Interviewer: The target is a pyridoxamine 5'-phosphate oxidase family protein from Actinomycetes: MTSPPFDIDAFLGRPLTARVATDGPTVRPVWFLWEEGAFWILTGPWTKLFHRVSAEPRLALVVDVCDIDTGLVRQVIARGRAELVPFDVARGRRKLVRYLGPDESRWDARFVHYLRDDPQARGTVWLRLTPSSLTAHDLSYAVLEDAESTPTLLNLNG

The starting nanobody is: DVQLQESGGGSVQAGGSLTLSCTASGLFSKYYDMGWYRQAPGKERELIATITRRGSTDYKDSVQGRFIITRDNTGDNTKSTVTLQMNRLKPEDTAVYYCNTLELDTGRQTWGQGTRVTVSS

Backbone model:
Amino acid sequence: MTSPPFDIDAFLGRPLTARVATDGPTVRPVWFLWEEGAFWILTGPWTKLFHRVSAEPRLALVVDVCDIDTGLVRQVIARGRAELVPFDVARGRRKLVRYLGPDESRWDARFVHYLRDDPQARGTVWLRLTPSSLTAHDLSYAVLEDAESTPTLLNLNG
Amino acid sequence: DVQLQESGGGSVQAGGSLTLSCTASGLFSKYYDMGWYRQAPGKERELIATITRRGSTDYKDSVQGRFIITRDNTGDNTKSTVTLQMNRLKPEDTAVYYCNTLELDTGRQTWGQGTRVTVSS
């Protein structure tokens, strides 16, 4: 197999949003944790995602960045079958630290409550996607020098 | 998909009481975790009270013991009503009060239009 075009683990370690496509078509953004070669997405009976994957477990997701200031364009596309597994509070805390930062005293109390209370009584689970297919693309490009910091030679050409 | 509508704001003398109401409507509305924020003139919006879908509550220190958040999920599965009982009001409580929901899987918040509370000394 060829080497990936960038460090996939580092990329998926960033607090990015995944766009999850399920039977439908439907797509929705979610937070995720990339650990143990799998995507971990919090879900439960109050979400459409839970019901969609319960009926049809095949799904795809995309995690991407596109930064016009730097020209950074990277994508990870994964496909596989969703598994619903019991909620793990420690993993839940690690995910929230990624998106909310390490100082839990600054978090919205509603996030703290779900880690402290018994979330399984309300049907909270992990959606685990171990990819059967994982593809990475680096489409980054060189960004021209900022015109605001350079005299207006570009305007003379235009 | 959830829609929020606040009501109950108004003017009151210091020491008085007001009850704010927030109706969340839409599919699965009784499963949302709800919160009240307020924004005083020239200040940042601040979270003052929360109630989870199971009824667990949390309060900012400045309102603890004076404000009571409750919810009513009875009857219609497409509606949920959250109230904020505000007692012993102080001029410092003057603000626009916003109801909101939080999605735990994305951090996305949905906001109501706000209701103004004025407390005169």

With each chain numbered sequentially, where does it sit?

Designer: Against the target's helical residues R110, F111, H113, Y114, D117 and R122, with further contacts around its loop residues W31 and W46. All structures and binding effects here are computed predictions, not laboratory measurements.

Interviewer: The binder's F28, in CDR1, rests against the target's W46. What does F28→G do?

Designer: It is expected to hurt badly, and the mutant has no reliable pose. Glycine removes the aromatic contact and probably loosens the loop too.

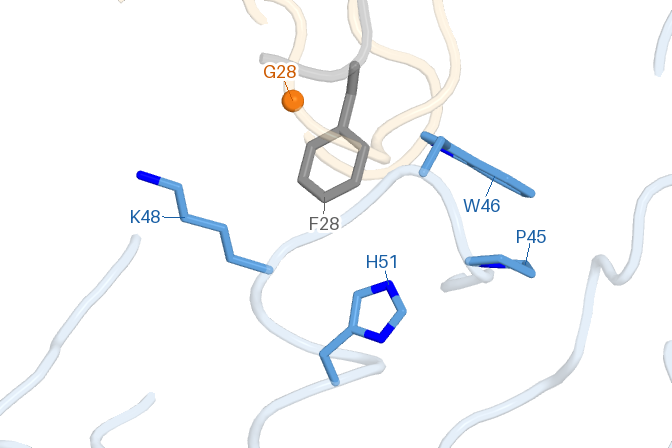
F28→G, overlaid on the earlier pose, near the target's W46, K48 and H51, with the old side chain gray, the new orange and target residues blue. Only one of the repeated predictions is pictured each time, with dashes for its possible hydrogen bonds; the description keeps to bonds found in a majority of the models.

Interviewer: In CDR3, L104 touches the target's F111 and Y114. How about L104→M?

Designer: The modelled interaction gets stronger, making this the working design. Methionine keeps both contacts, reaches the target's L42 and R110, and hydrogen-bonds through the backbone to its K95, though the binder's R53 leaves W46. A longer, flexible chain probably fits this hydrophobic patch better.

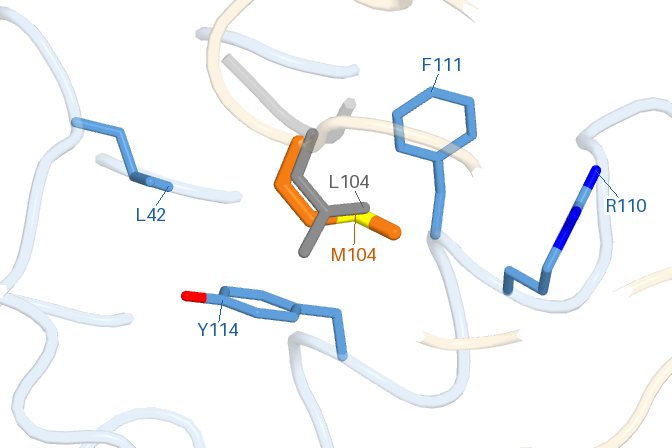
L104→M with the target's L42, R110, F111 and Y114.

Interviewer: D33 in CDR1 lies against the target's R110 and forms a salt bridge with its R122. And D33→S?

Designer: That is predicted to destabilize the complex. Serine still touches R110, but the salt bridge goes, as do the binder's M104 contacts with L42 and K95. Two nearby arginines likely favor a negative charge.

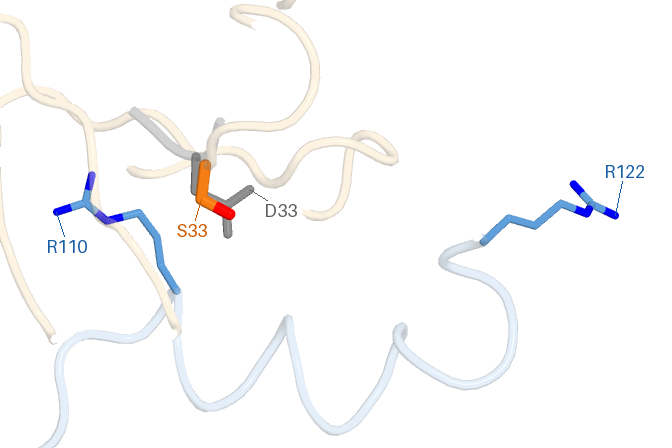
D33→S with the target's R110 and R122.

Interviewer: L102 in CDR3 contacts the target's D108, R110 and F111. What follows from L102→N?

Designer: The mutant is expected to be a much weaker binder, with no dependable placement. A polar amide is presumably a poor substitute for leucine against a phenyl ring and arginine's hydrocarbon stem.

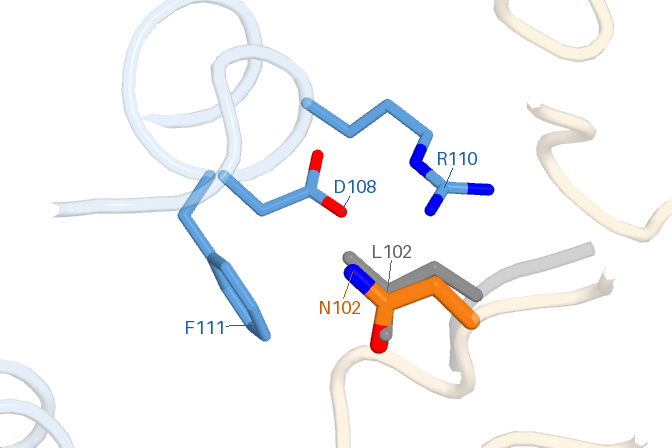
L102→N with the target's D108, R110 and F111.

Interviewer: R53 in CDR2 sits against the target's R122, both positively charged. What about R53→D?

Designer: It is expected to help, and joins the working design. Aspartate forms a salt bridge with R122, so the likely gain is repulsion turned into attraction. The binder's D33 also gains a backbone hydrogen bond with R110, while M104 loses touch with L42.

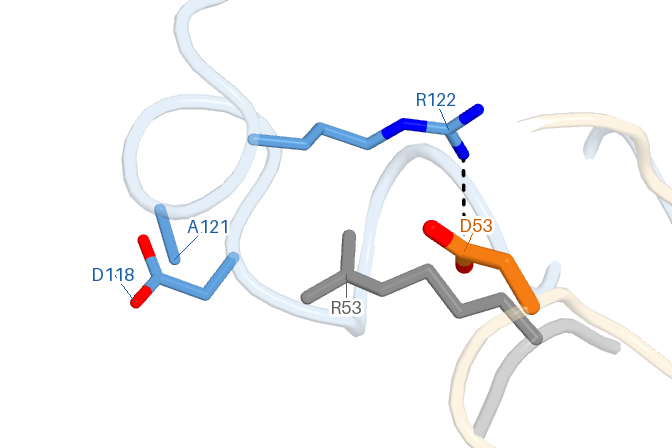
R53→D with the target's D118, A121 and R122.

Interviewer: G35 in CDR1 only grazes the target's R110. How does G35→Q fare?

Designer: The modelled interaction gets far weaker. Glutamine touches R110 and hydrogen-bonds to it, but the binder's D33 and T50 each lose an interaction with that arginine, and S56 loses contact with the target's H113. The added bulk probably crowds R110's existing partners.

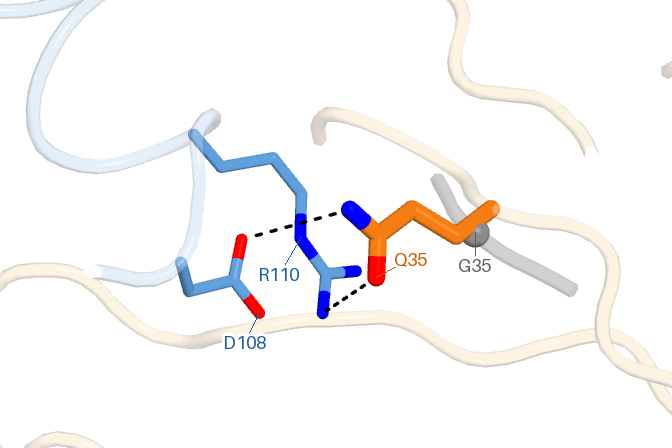
G35→Q with the target's D108 and R110.

Interviewer: T52 in CDR2 leans on the target's H113. What happens with T52→K?

Designer: It is predicted to destabilize the complex severely. Lysine forms a salt bridge with the target's D117 but brings positive charge near its R122. The binder's S56 loses its hold on H113 and D117, and D33 its backbone bond with R110. Repulsion and disturbed neighbors seem to outweigh the bridge and the new contacts at the binder's F28 and Y37.

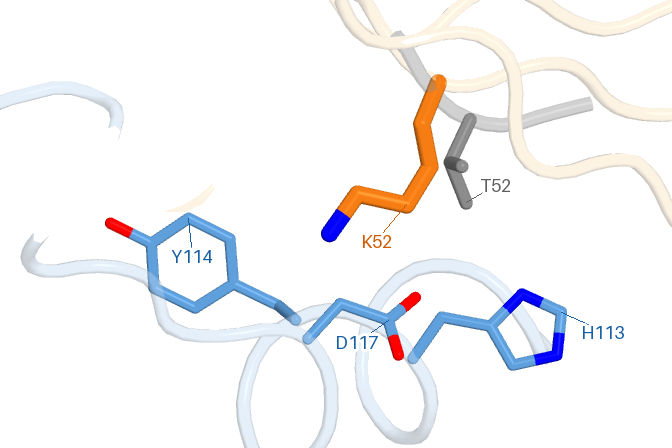
T52→K with the target's H113, Y114 and D117.

Interviewer: Y32 in CDR1 has no consistent contact with the target. And Y32→I?

Designer: The predicted binding is about the same, so tyrosine stays. Isoleucine makes no lasting contact either, which may explain the tolerance. The binder's F28 picks up the target's H51, while D33 and M104 lose backbone hydrogen bonds.

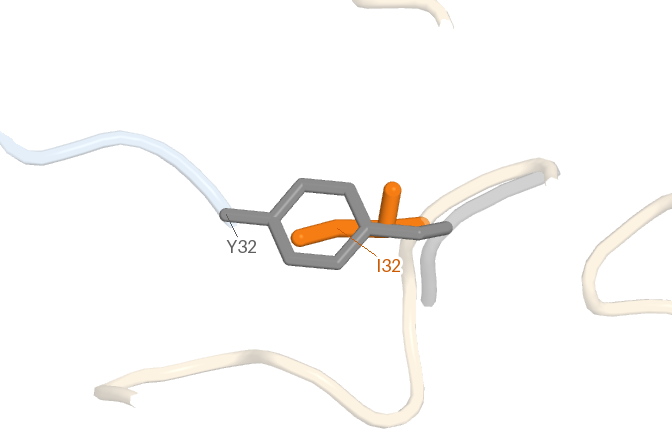
Y32→I, with no target residue near enough to draw.

Interviewer: Back to the binder's T52, still against the target's H113. What does T52→M do?

Designer: This mutant is expected to be a stronger binder and becomes the working design. Methionine spans the target's R110, H113 and Y114. Elsewhere, the binder's F28 gains H51, and D33 loses its packing against R110. Length seems useful here when it comes without lysine's charge.

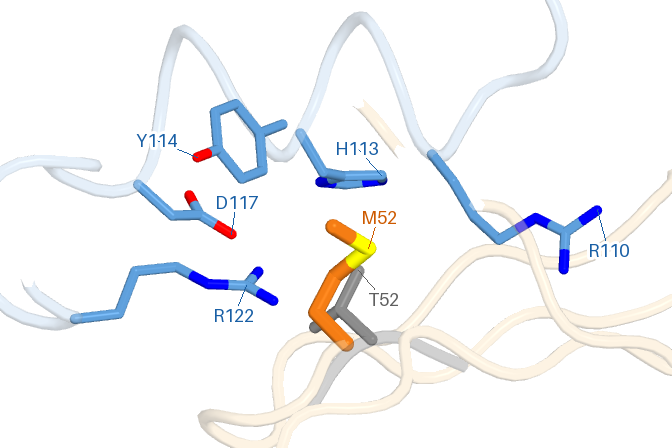
T52→M with the target's R110, H113, Y114, D117 and R122.

Interviewer: The binder's Y31, in CDR1, touches the target's W46 and has a backbone hydrogen bond with its R122. How about Y31→L?

Designer: The modelled interaction hardly changes, and tyrosine is retained. Leucine preserves both contacts and adds the target's P45. The binder's Y32 reaches W46, while D33 loses its backbone bond with R110. A sizeable hydrophobic side chain apparently suffices.

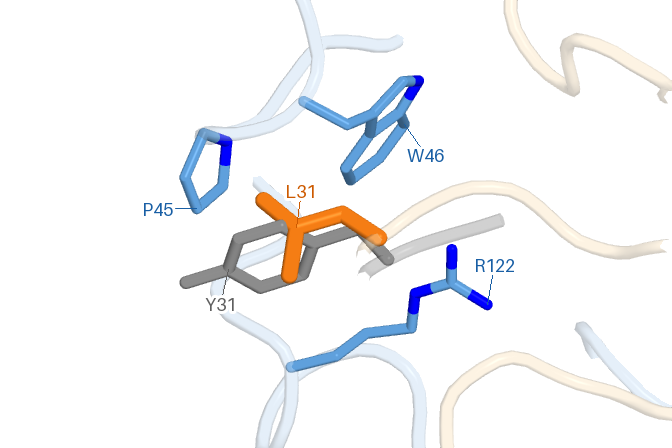
Y31→L with the target's P45, W46 and R122.

Interviewer: T106 in CDR3 has a backbone hydrogen bond with the target's W31. What comes of T106→S?

Designer: It is predicted to stabilize the complex and is carried forward. Serine keeps that bond, the binder's D33 settles against R110 again, and L102 loses the target's D108. These contacts don't clearly explain the gain.

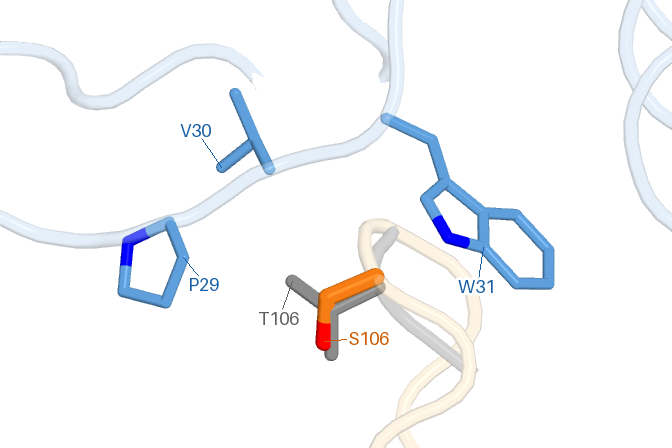
T106→S with the target's P29, V30 and W31.

Interviewer: Starting from that serine, bonded to the target's W31, what about S106→V?

Designer: That is expected to hurt, so serine stays. Valine retains the bond and even adds contacts with the target's P29 and V30. Threonine and valine both branch next to the backbone, so this spot may prefer a small, unbranched residue.

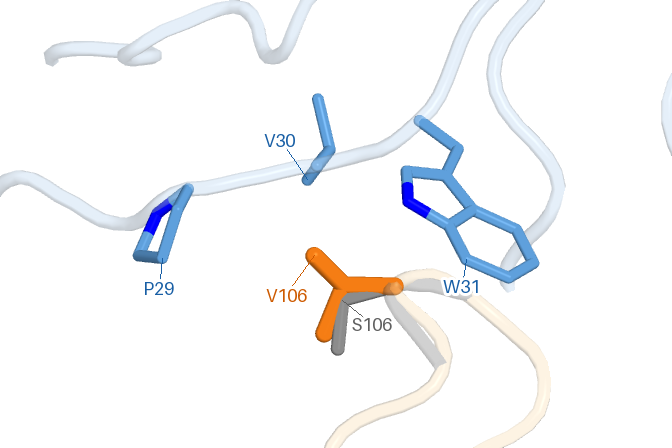
S106→V with the target's P29, V30 and W31.

Interviewer: G107 in CDR3 just brushes the target's W31 and F111. And G107→D?

Designer: Expect a far weaker binder, with no trustworthy pose in the prediction. A charged group may fit poorly beside those rings, or the loop may need glycine's backbone freedom.

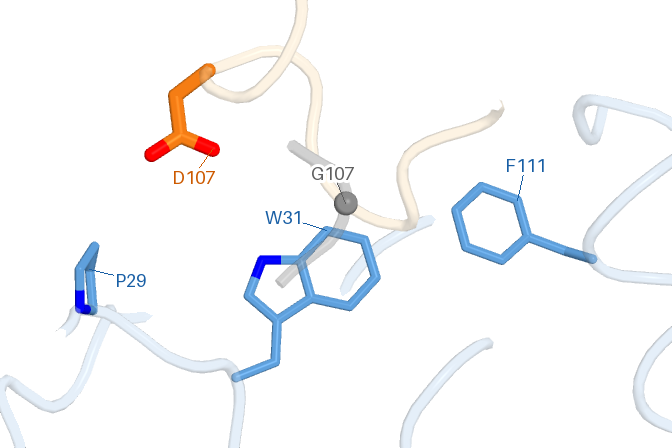
G107→D, overlaid on the earlier pose, near the target's P29, W31 and F111.

Interviewer: L27 in CDR1 makes only glancing contact with the target's K48. What does L27→F do?

Designer: It is expected neither to help nor to hurt, and isn't kept. The ring settles against K48, but the binder's D33 loses packing with R110, and its R108 approaches the target's like-charged R28. These shifts may cancel out.

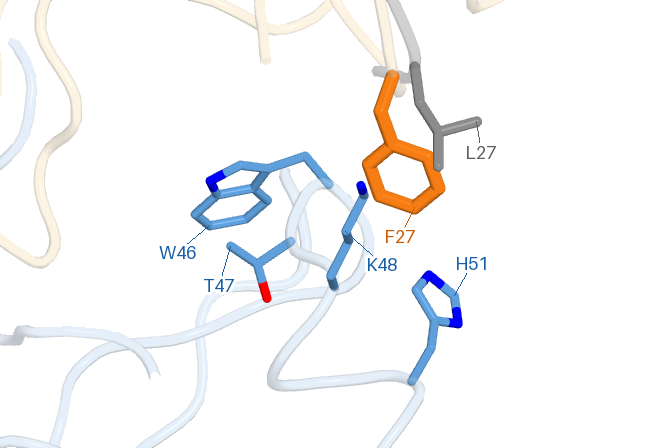
L27→F with the target's W46, T47, K48 and H51.

Interviewer: The binder's F28 now touches the target's W46 and H51. How does F28→V fare?

Designer: The modelled interaction gets weaker, so phenylalanine remains. Valine keeps only W46. The binder's S29 moves against that tryptophan, but Y31 loses both W46 and R122, and D33 its backbone bond with R110. Together with the glycine mutant, this suggests that the large ring holds CDR1 in place.

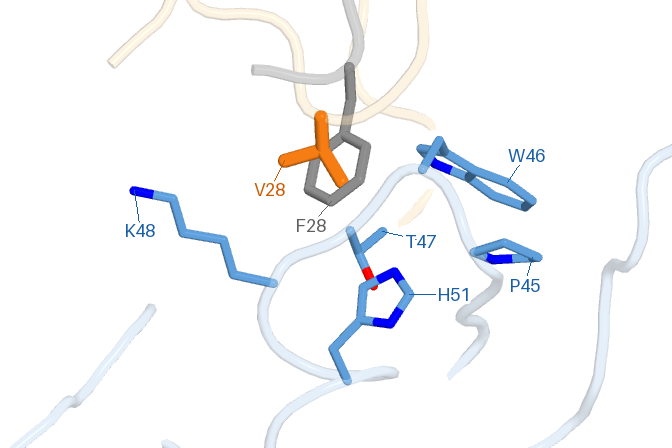
F28→V with the target's W46, K48 and H51.

Interviewer: S56 in CDR2 hydrogen-bonds to the target's D117. What about S56→T?

Designer: Predicted stability is essentially unchanged, leaving serine in place. Threonine keeps the bond and adds packing against the target's H113 and D117. The shared hydroxyl is probably what counts.

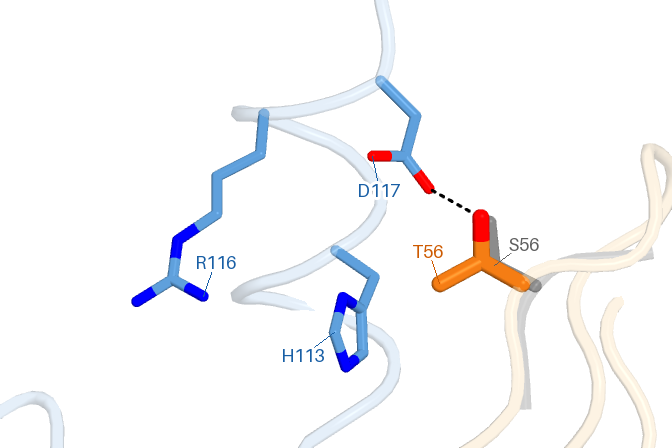
S56→T with the target's H113, R116 and D117.

Interviewer: Which design comes out best overall?

Designer: The one carrying T52→M, R53→D, L104→M and T106→S. It is expected to be a much stronger binder than the start, and its interface is predicted with confidence: DVQLQESGGGSVQAGGSLTLSCTASGLFSKYYDMGWYRQAPGKERELIATIMDRGSTDYKDSVQGRFIITRDNTGDNTKSTVTLQMNRLKPEDTAVYYCNTLEMDSGRQTWGQGTRVTVSS

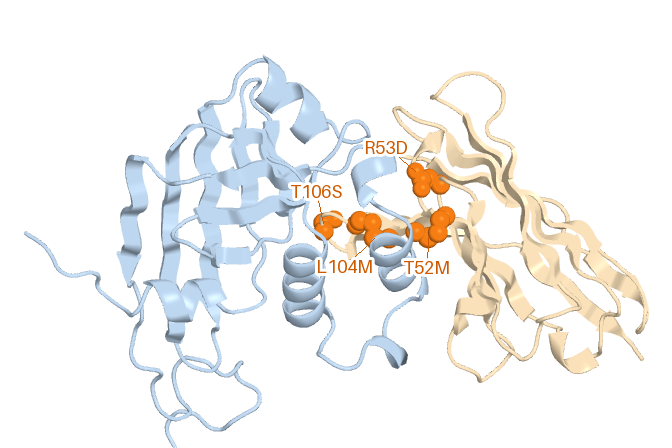
The whole final complex, with the target pale blue, the binder pale orange and the changed side chains as orange spheres.

Interviewer: So what does this target want from a binder?

Designer: The predictions favor hydrophobic side chains along the target's R110, F111, H113 and Y114, supplied by the binder's M52, L102 and M104. They favor aspartates at binder positions 33 and 53 to meet the target's R122, and a large ring at 28 against its W46 and H51. A hydroxyl at 56 suits the target's D117, and serine at 106 suits the backbone pairing with its W31.

They disfavor positive charge near R122, a polar residue at 102, branching at 106, and bulk or charge replacing the glycines at 35 and 107. An added contact is not enough on its own, especially when neighboring residues lose theirs.